Fitting an antibody Fv to an HMA domain

A surface that mixes charged side chains with exposed backbone is awkward to bind, because each polar group stripped of water needs a new partner. That was the problem posed by this site on an HMA domain-containing protein from Eubacteriales. All structures were computed, and the effect of each change was judged from a prediction of the interface rather than measured.

Target: MGCCGHSNKDHSIVNTLNPQDGIVLKIEGMNCGHCKSSVEKALLKVPGVKQAEVDLAQKQAVVIGAVDRSILVKAVDEAGYRIINLP

Starting Fv: VH: EVQLVQSGAEVKKPGSSVKVSCKASGYDLEDGYMHWVRQAPGQGLEWIGYINPEYDLKKYAQKFQGRVTLTSDKSTSTAYMELSSLRSEDTAVYYCAREGDGNIGMAVWGQGTTVTVSS VL: DIQMTQSPSSLSASVGDRVTITCRASEHIDDGLSWYQQKPGKVPKLLIYNADSLEEGVPSRFSGSGSGTDFTLTISSLQPEDVATYYCQHNGSVPFTFGQGTRLEIK

Modelled complex:
Amino acid sequence: MGCCGHSNKDHSIVNTLNPQDGIVLKIEGMNCGHCKSSVEKALLKVPGVKQAEVDLAQKQAVVIGAVDRSILVKAVDEAGYRIINLP
Amino acid sequence: EVQLVQSGAEVKKPGSSVKVSCKASGYDLEDGYMHWVRQAPGQGLEWIGYINPEYDLKKYAQKFQGRVTLTSDKSTSTAYMELSSLRSEDTAVYYCAREGDGNIGMAVWGQGTTVTVSS
Amino acid sequence: DIQMTQSPSSLSASVGDRVTITCRASEHIDDGLSWYQQKPGKVPKLLIYNADSLEEGVPSRFSGSGSGTDFTLTISSLQPEDVATYYCQHNGSVPFTFGQGTRLEIK
């Protein structure tokens, strides 16, 4: 039965969300897998969010759902992370 | 070309307030983070806070919490920093600075506003 | 609060010398560090962001390196116009504190 008894998706599972299909948030201050989980949890609490997936290497999250970008930005800020403007 | 032009020098008495303006041109004020930084005579740089008008986000260094207010006016493309209950230690050059696109380095700086607090 | 400690506080070097300035963060900040140059009587100018990315228009003799807590700014061949005070700043968590500065002079 393999490994450490935890689901660790950061390196063994390719991200499935296409940035072109969702809202992209560029996020600074994430430095570990705990940060990934914290941001994903904060985003998933927002009503209308169906999926949220953080990529630590690219410092971004992709969010699928019927939701306003500004609400997502505030959720990330409340979680203690900072949104960087995208062009 | 992105430019930040600040208001002129101020001389203030202890206990009063100062409001420094920072007019942006060459970009939409709402599309980024505007930082405020000060430098006392002969001293280093000190971060005060930032504002992001698009998302109504404001953060201040704890040292300034309760005395500083950052605001902006989209119609005039101007950011403001107000510092209250001034003391002689607040004598400094105050800068506004904007982040570059896609990173958080402060790429564009205003020319600075000298605030002198003396009795 | 994350403290940034620069070393040395000041230095004097000759034109053509390789100059190294260091910055240490009290907490891990990944690559979230910027370097600024402030010439006498001038406003600060961004040199390096994200620890090692050179800002547009900055001469290639400037470079940055490091990750985590230990960072270095290097000037490969010092020029007379590089007389300035250099500051590091972290971008990890509020407040975004600066190092105390390093004054560089020509010998």

Numbering is sequential along each chain. Binder residues carry VH or VL, and all others belong to the target. In the starting model, the VH loops spanned a helix (Arg69 to Asp77) and the stretch from Arg82 to Asn85, while VL lay beside Glu28 and Lys59. Each variant was built on and compared with the best design so far, the incumbent.

VH Y33E + VH N52H + VL D31H gave a predicted loss. VH Tyr33 had packed on Arg82 and Ile83 and hydrogen-bonded to the Ile83 backbone, VH Asn52 had grazed Asn85, and VL Asp31 had paired with Lys59. No reliable pose emerged, but losing the ring or the salt bridge could have been responsible.

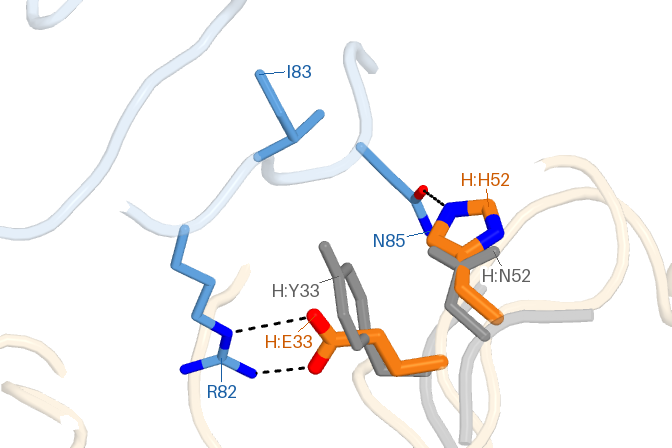
VH Y33E + VH N52H near Arg82, Ile83 and Asn85, with old side chains gray, new ones orange and target residues blue. Only one of the repeated predictions is pictured each time, with dashes for its possible hydrogen bonds; some don't hold up in repeat predictions, and the text doesn't count them.

VH K59H + VH I104Y was also a predicted loss. VH Lys59 had formed a salt bridge with Asp77, which a shorter, mostly neutral histidine would struggle to keep. VH Ile104 had rested against Glu28, Arg82 and Ile84, where tyrosine may have been too bulky. The docking was too uncertain to tell.

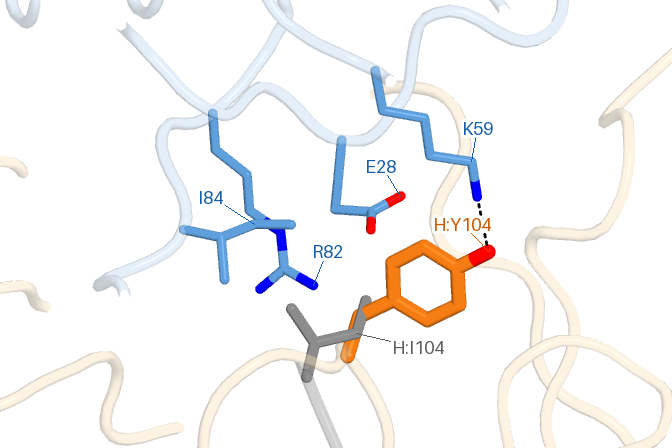
VH I104Y with target Glu28, Lys59, Arg82 and Ile84.

A predicted loss followed VH Y50I + VH Y55V + VH K59R. VH Tyr50 had lain against Arg82, and VH Tyr55 had covered Ser70 and Val73 while hydrogen-bonding to Arg69. Arginine preserved the charge that had faced Asp77, but the smaller replacements for the rings perhaps left gaps. The complex could not be placed confidently.

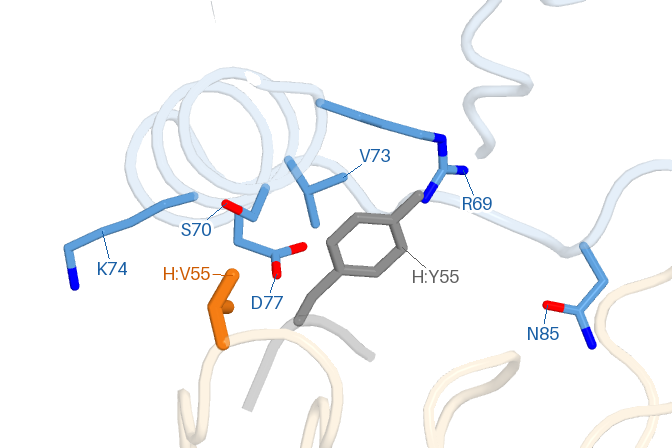
VH Y55V with Arg69, Ser70, Val73 and Asp77.

VH N52Y + VL F96L produced a predicted gain and became the incumbent. VH Tyr52 hydrogen-bonded to Asn85, which the shorter asparagine had only brushed, while VL Leu96 gave up most of the phenylalanine's contact with Arg82. Elsewhere, VH Asp101 settled against Pro87 and VL His28 made a backbone hydrogen bond to Asn31. The tyrosine's reach was a plausible cause, though it was not tested alone.

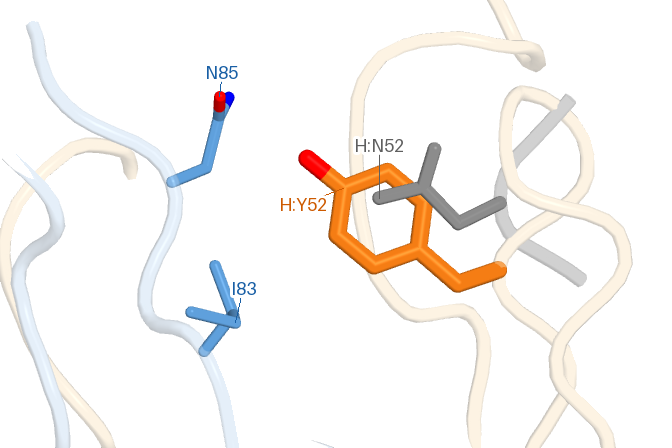
VH N52Y beside Ile83 and Asn85.

VH N103G + VL G32E brought a further predicted gain, and both changes were kept. Where glycine had hardly touched the target, VL Glu32 formed a salt bridge with Lys59 and a hydrogen bond to the Gly29 backbone, apparently outweighing the like charge of Glu28, against which it packed. VH Gly103 remained peripheral, like the asparagine before it. VH Ile104 came away from Glu28 and Ile84, while VH Tyr52 closed on Asn85 and VL Leu96 on Arg82.

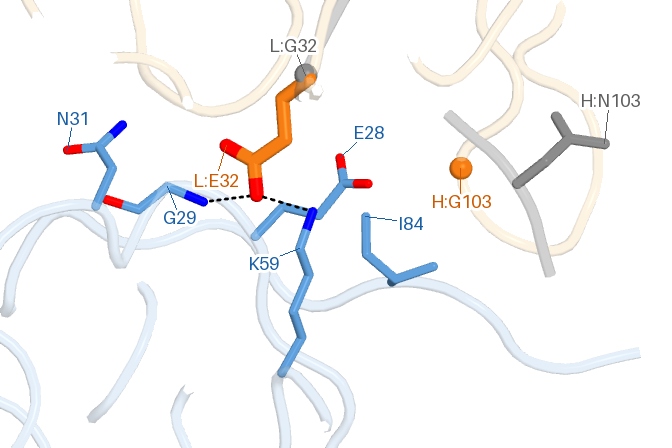
VL G32E + VH N103G with Glu28, Gly29, Asn31, Lys59 and Ile84.

With VH D101F + VH G103I came a predicted loss. VH Phe101 lay against Asn85 and Pro87 but could not supply the aspartate's hydrogen bond to Asn85. VH Ile103 found no lasting contact, and VL Leu96 slipped off Arg82. This edge of the site seemed to prefer a polar partner to extra hydrophobic bulk.

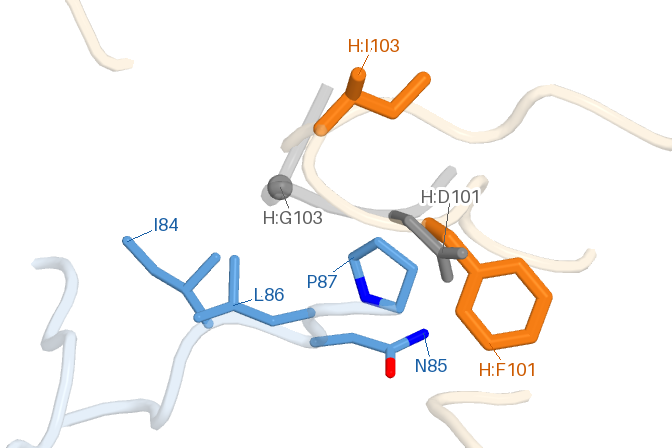
VH D101F + VH G103I along Ile84, Asn85, Leu86 and Pro87.

VH Y52S + VH G103R caused a large predicted loss. No dependable pose remained. Serine was probably too short to replace the tyrosine's packing and hydrogen bond at Asn85, and arginine may have crowded the loop where glycine had skimmed Glu28, Ile84 and Asn85.

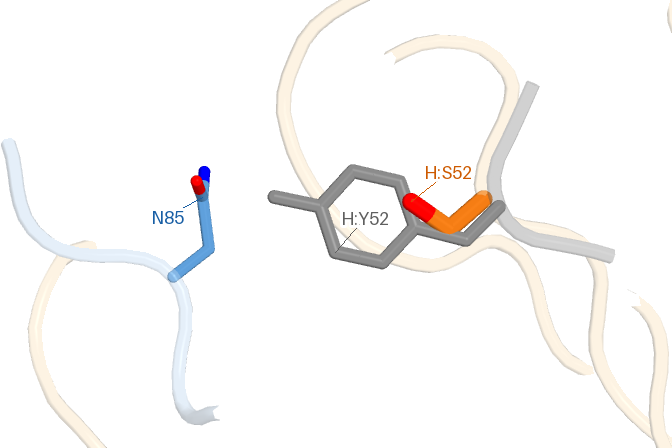
VH Y52S opposite Asn85.

VH Y50Q + VL E32Y registered a predicted loss. VH Gln50 scarcely reached Arg82, on which the ring had rested. VL Tyr32 kept the hydrogen bond to the Gly29 backbone and packed on Glu28, Gly29 and Lys59, but forfeited the salt bridge. The VL His28 bond to Asn31 also went. Relieving the like-charge contact at VL position 32 was evidently not enough to compensate.

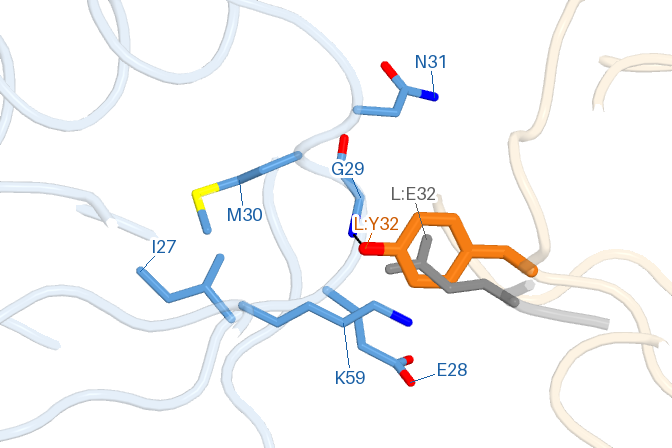
VL E32Y among Glu28, Gly29, Asn31 and Lys59.

VL D30S + VL S93N left the prediction essentially unchanged, and the incumbent stayed. VL position 30 was marginal to Asn31 and Lys59 with either side chain. VL Asn93 packed on Gly29 and hydrogen-bonded to its backbone, where serine had merely grazed Gly80, and VL Gly92 gained a backbone bond to Arg82. Why these additions brought no benefit was unclear.

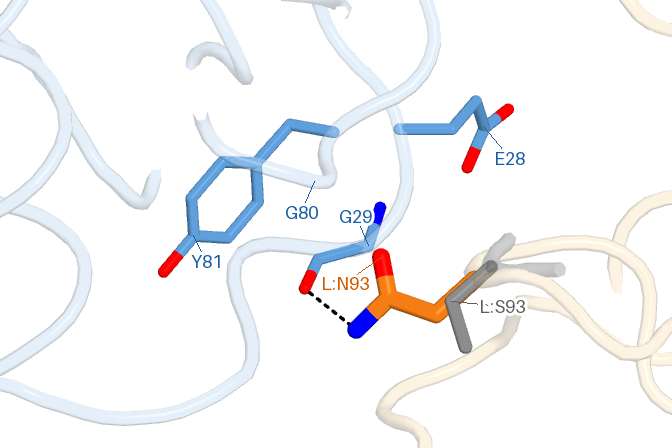
VL S93N near Glu28, Gly29, Gly80 and Tyr81.

VH Y50E + VL H28L came out about level and was not adopted. VH Glu50 traded ring packing for a salt bridge with Arg82, and VH His35 gained a hydrogen bond to that arginine, though VL Asn91 lost one. Charge may thus have substituted for an aromatic face. VL Leu28 kept the bond to Asn31, as suits a contact made through the backbone.

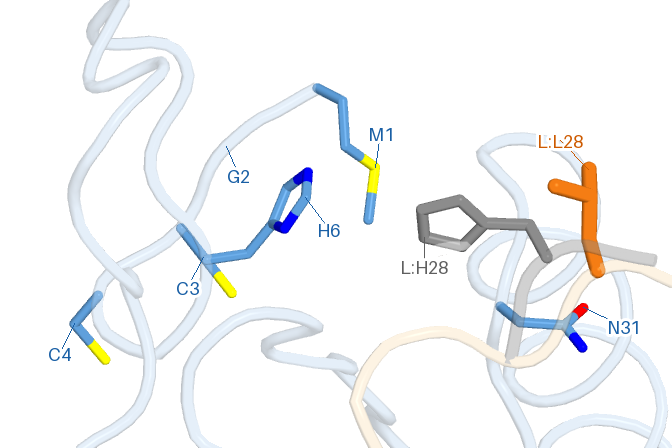
VL H28L with Asn31 and the target's N-terminal residues.

For VH D31E + VH E99D + VL E32Y, the predicted loss was large. VH Asp31 had bonded to Asn85 through its backbone, VH Glu99 had paired with Arg82, and VL Glu32 with Lys59. The model found no convincing arrangement. Shortening VH Glu99 while neutralizing VL Glu32 may have undone both salt bridges, although both VH changes conserved charge.

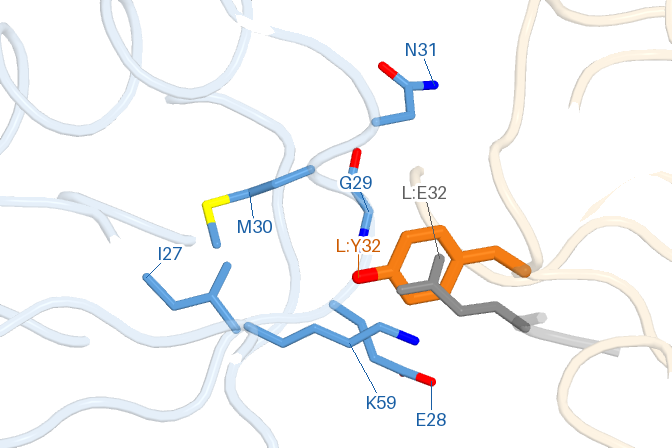
VL E32Y with Glu28, Gly29, Met30, Asn31 and Lys59.

VH D31V + VH Y33L + VH H35Y likewise led to a large predicted loss. The pose became uncertain. Leucine lacked the hydroxyl that VH Tyr33 had offered the Ile83 backbone, valine put a nonpolar group near Asn85, and tyrosine added bulk where VH His35 had just reached Arg82. Any of these could have contributed.

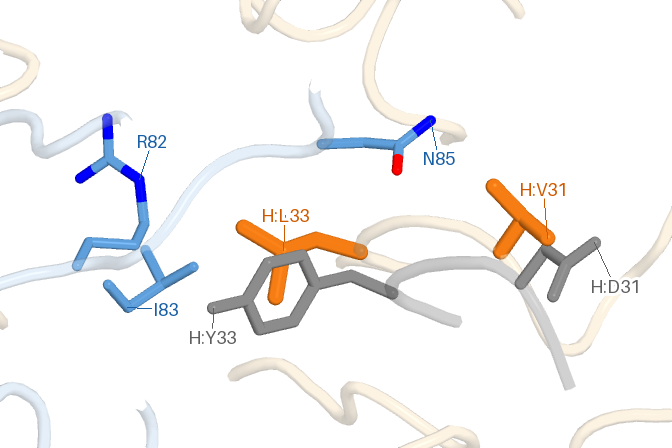
VH Y33L + VH D31V facing Arg82, Ile83 and Asn85.

VH Y52N + VL L96F, which restored the starting residues, gave a predicted loss. VL Phe96 packed on Arg82 as leucine had, but VH Asn52 fell back to a glancing contact with Asn85, and VH Asp101 lost its hydrogen bond there too. That pointed toward VH Tyr52 as the more useful of the pair, without proving it.

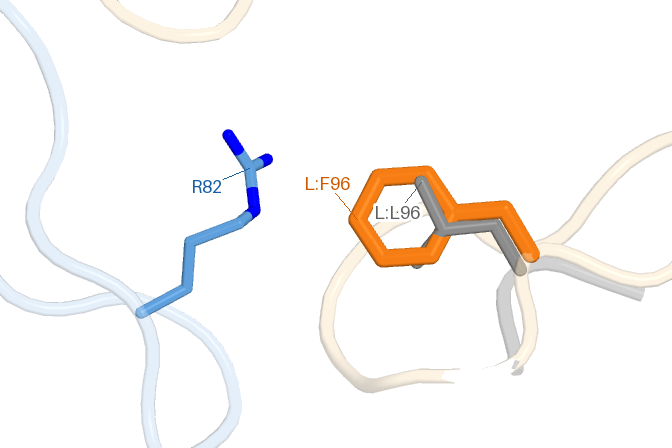
VL L96F against Arg82.

VH L57P + VL I29Y suffered a large predicted loss. VH Leu57 had packed on Asp77, while VL Ile29 had only grazed Asn31. With no trustworthy pose, the cause stayed open: proline could have distorted the VH loop, or tyrosine the VL loop.

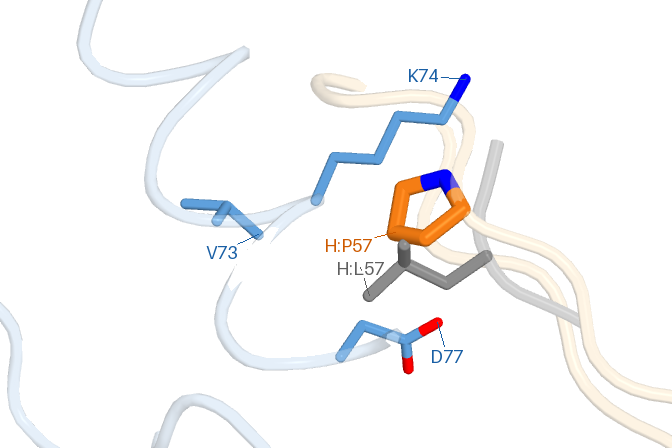
VH L57P near Val73, Lys74 and Asp77.

A large predicted loss accompanied VH Y55L + VL D30Q + VL L96D. Docking was again unresolved. Leucine removed the ring over Ser70 and Val73 and the hydrogen bond to Arg69, while VL Asp30 had been peripheral. VL Asp96 might have complemented Arg82, but it replaced leucine's packing with a charge that was perhaps costly to bury.

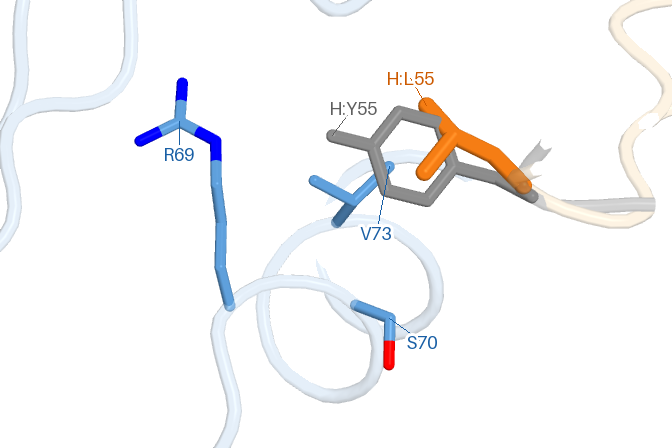
VH Y55L beside Arg69, Ser70 and Val73.

VH E30T + VH L57I + VL N91T yielded a predicted gain and became the incumbent. The changed positions did not explain it: VH position 30 still made no steady contact, VH Ile57 packed on Asp77 as before, and VL Thr91 kept the backbone bond to Arg82. Nearby, VL Glu32 gained a hydrogen bond to Asn31, VL Gly92 paired backbones with Gly29, and VH Asp31 switched to bonding Asn85 through its side chain. VH Tyr55 lost its bond to Arg69, and VH Lys59 its bond to the Asp77 backbone. Subtle repositioning of the loops seemed possible.

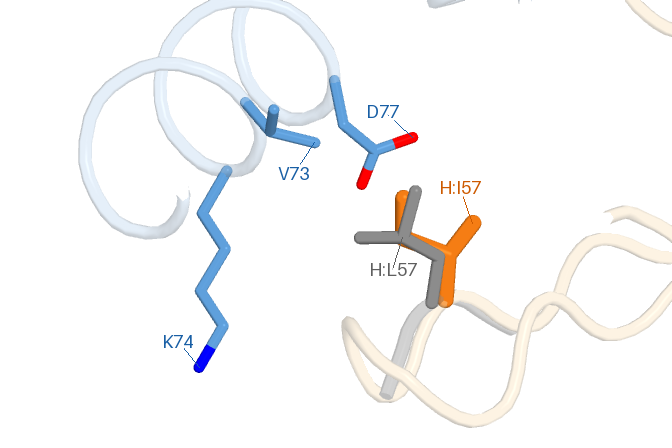
VH L57I with Val73, Lys74 and Asp77.

That variant was the best overall, a large predicted gain over the start with a confidently modelled interface. It carried VH E30T + N52Y + L57I + N103G and VL G32E + N91T + F96L.

Final Fv: VH: EVQLVQSGAEVKKPGSSVKVSCKASGYDLTDGYMHWVRQAPGQGLEWIGYIYPEYDIKKYAQKFQGRVTLTSDKSTSTAYMELSSLRSEDTAVYYCAREGDGGIGMAVWGQGTTVTVSS VL: DIQMTQSPSSLSASVGDRVTITCRASEHIDDELSWYQQKPGKVPKLLIYNADSLEEGVPSRFSGSGSGTDFTLTISSLQPEDVATYYCQHTGSVPLTFGQGTRLEIK

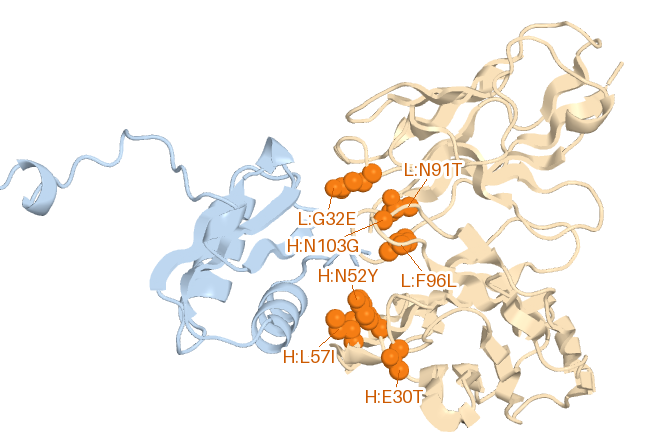
The final complex, with the target pale blue, the binder pale orange and side chains that differ from the start as orange spheres.

Because changes came in groups, the lessons for single positions remained inferences. The predictions favored surrounding Arg82 with an acid at VH Glu99 and packing from VH Tyr50 and VL Leu96, though glutamate was tolerated at VH position 50. They favored hydrogen-bonding side chains along Ile83 to Asn85, supplied by VH Asp31, Tyr33, Tyr52 and Asp101, with a small residue at VH position 103. The helix was best served by a ring at VH Tyr55, an aliphatic side chain at VH position 57 and VH Lys59 opposite Asp77. Target Lys59 suited acids, finally pairing with VL Asp30, Asp31 and Glu32 despite nearby Glu28. What the predictions argued against was shrinking the VH tyrosines at 33, 52 and 55, shortening or neutralizing the salt-bridge partners, adding bulk to the third VH loop, and placing proline at VH position 57.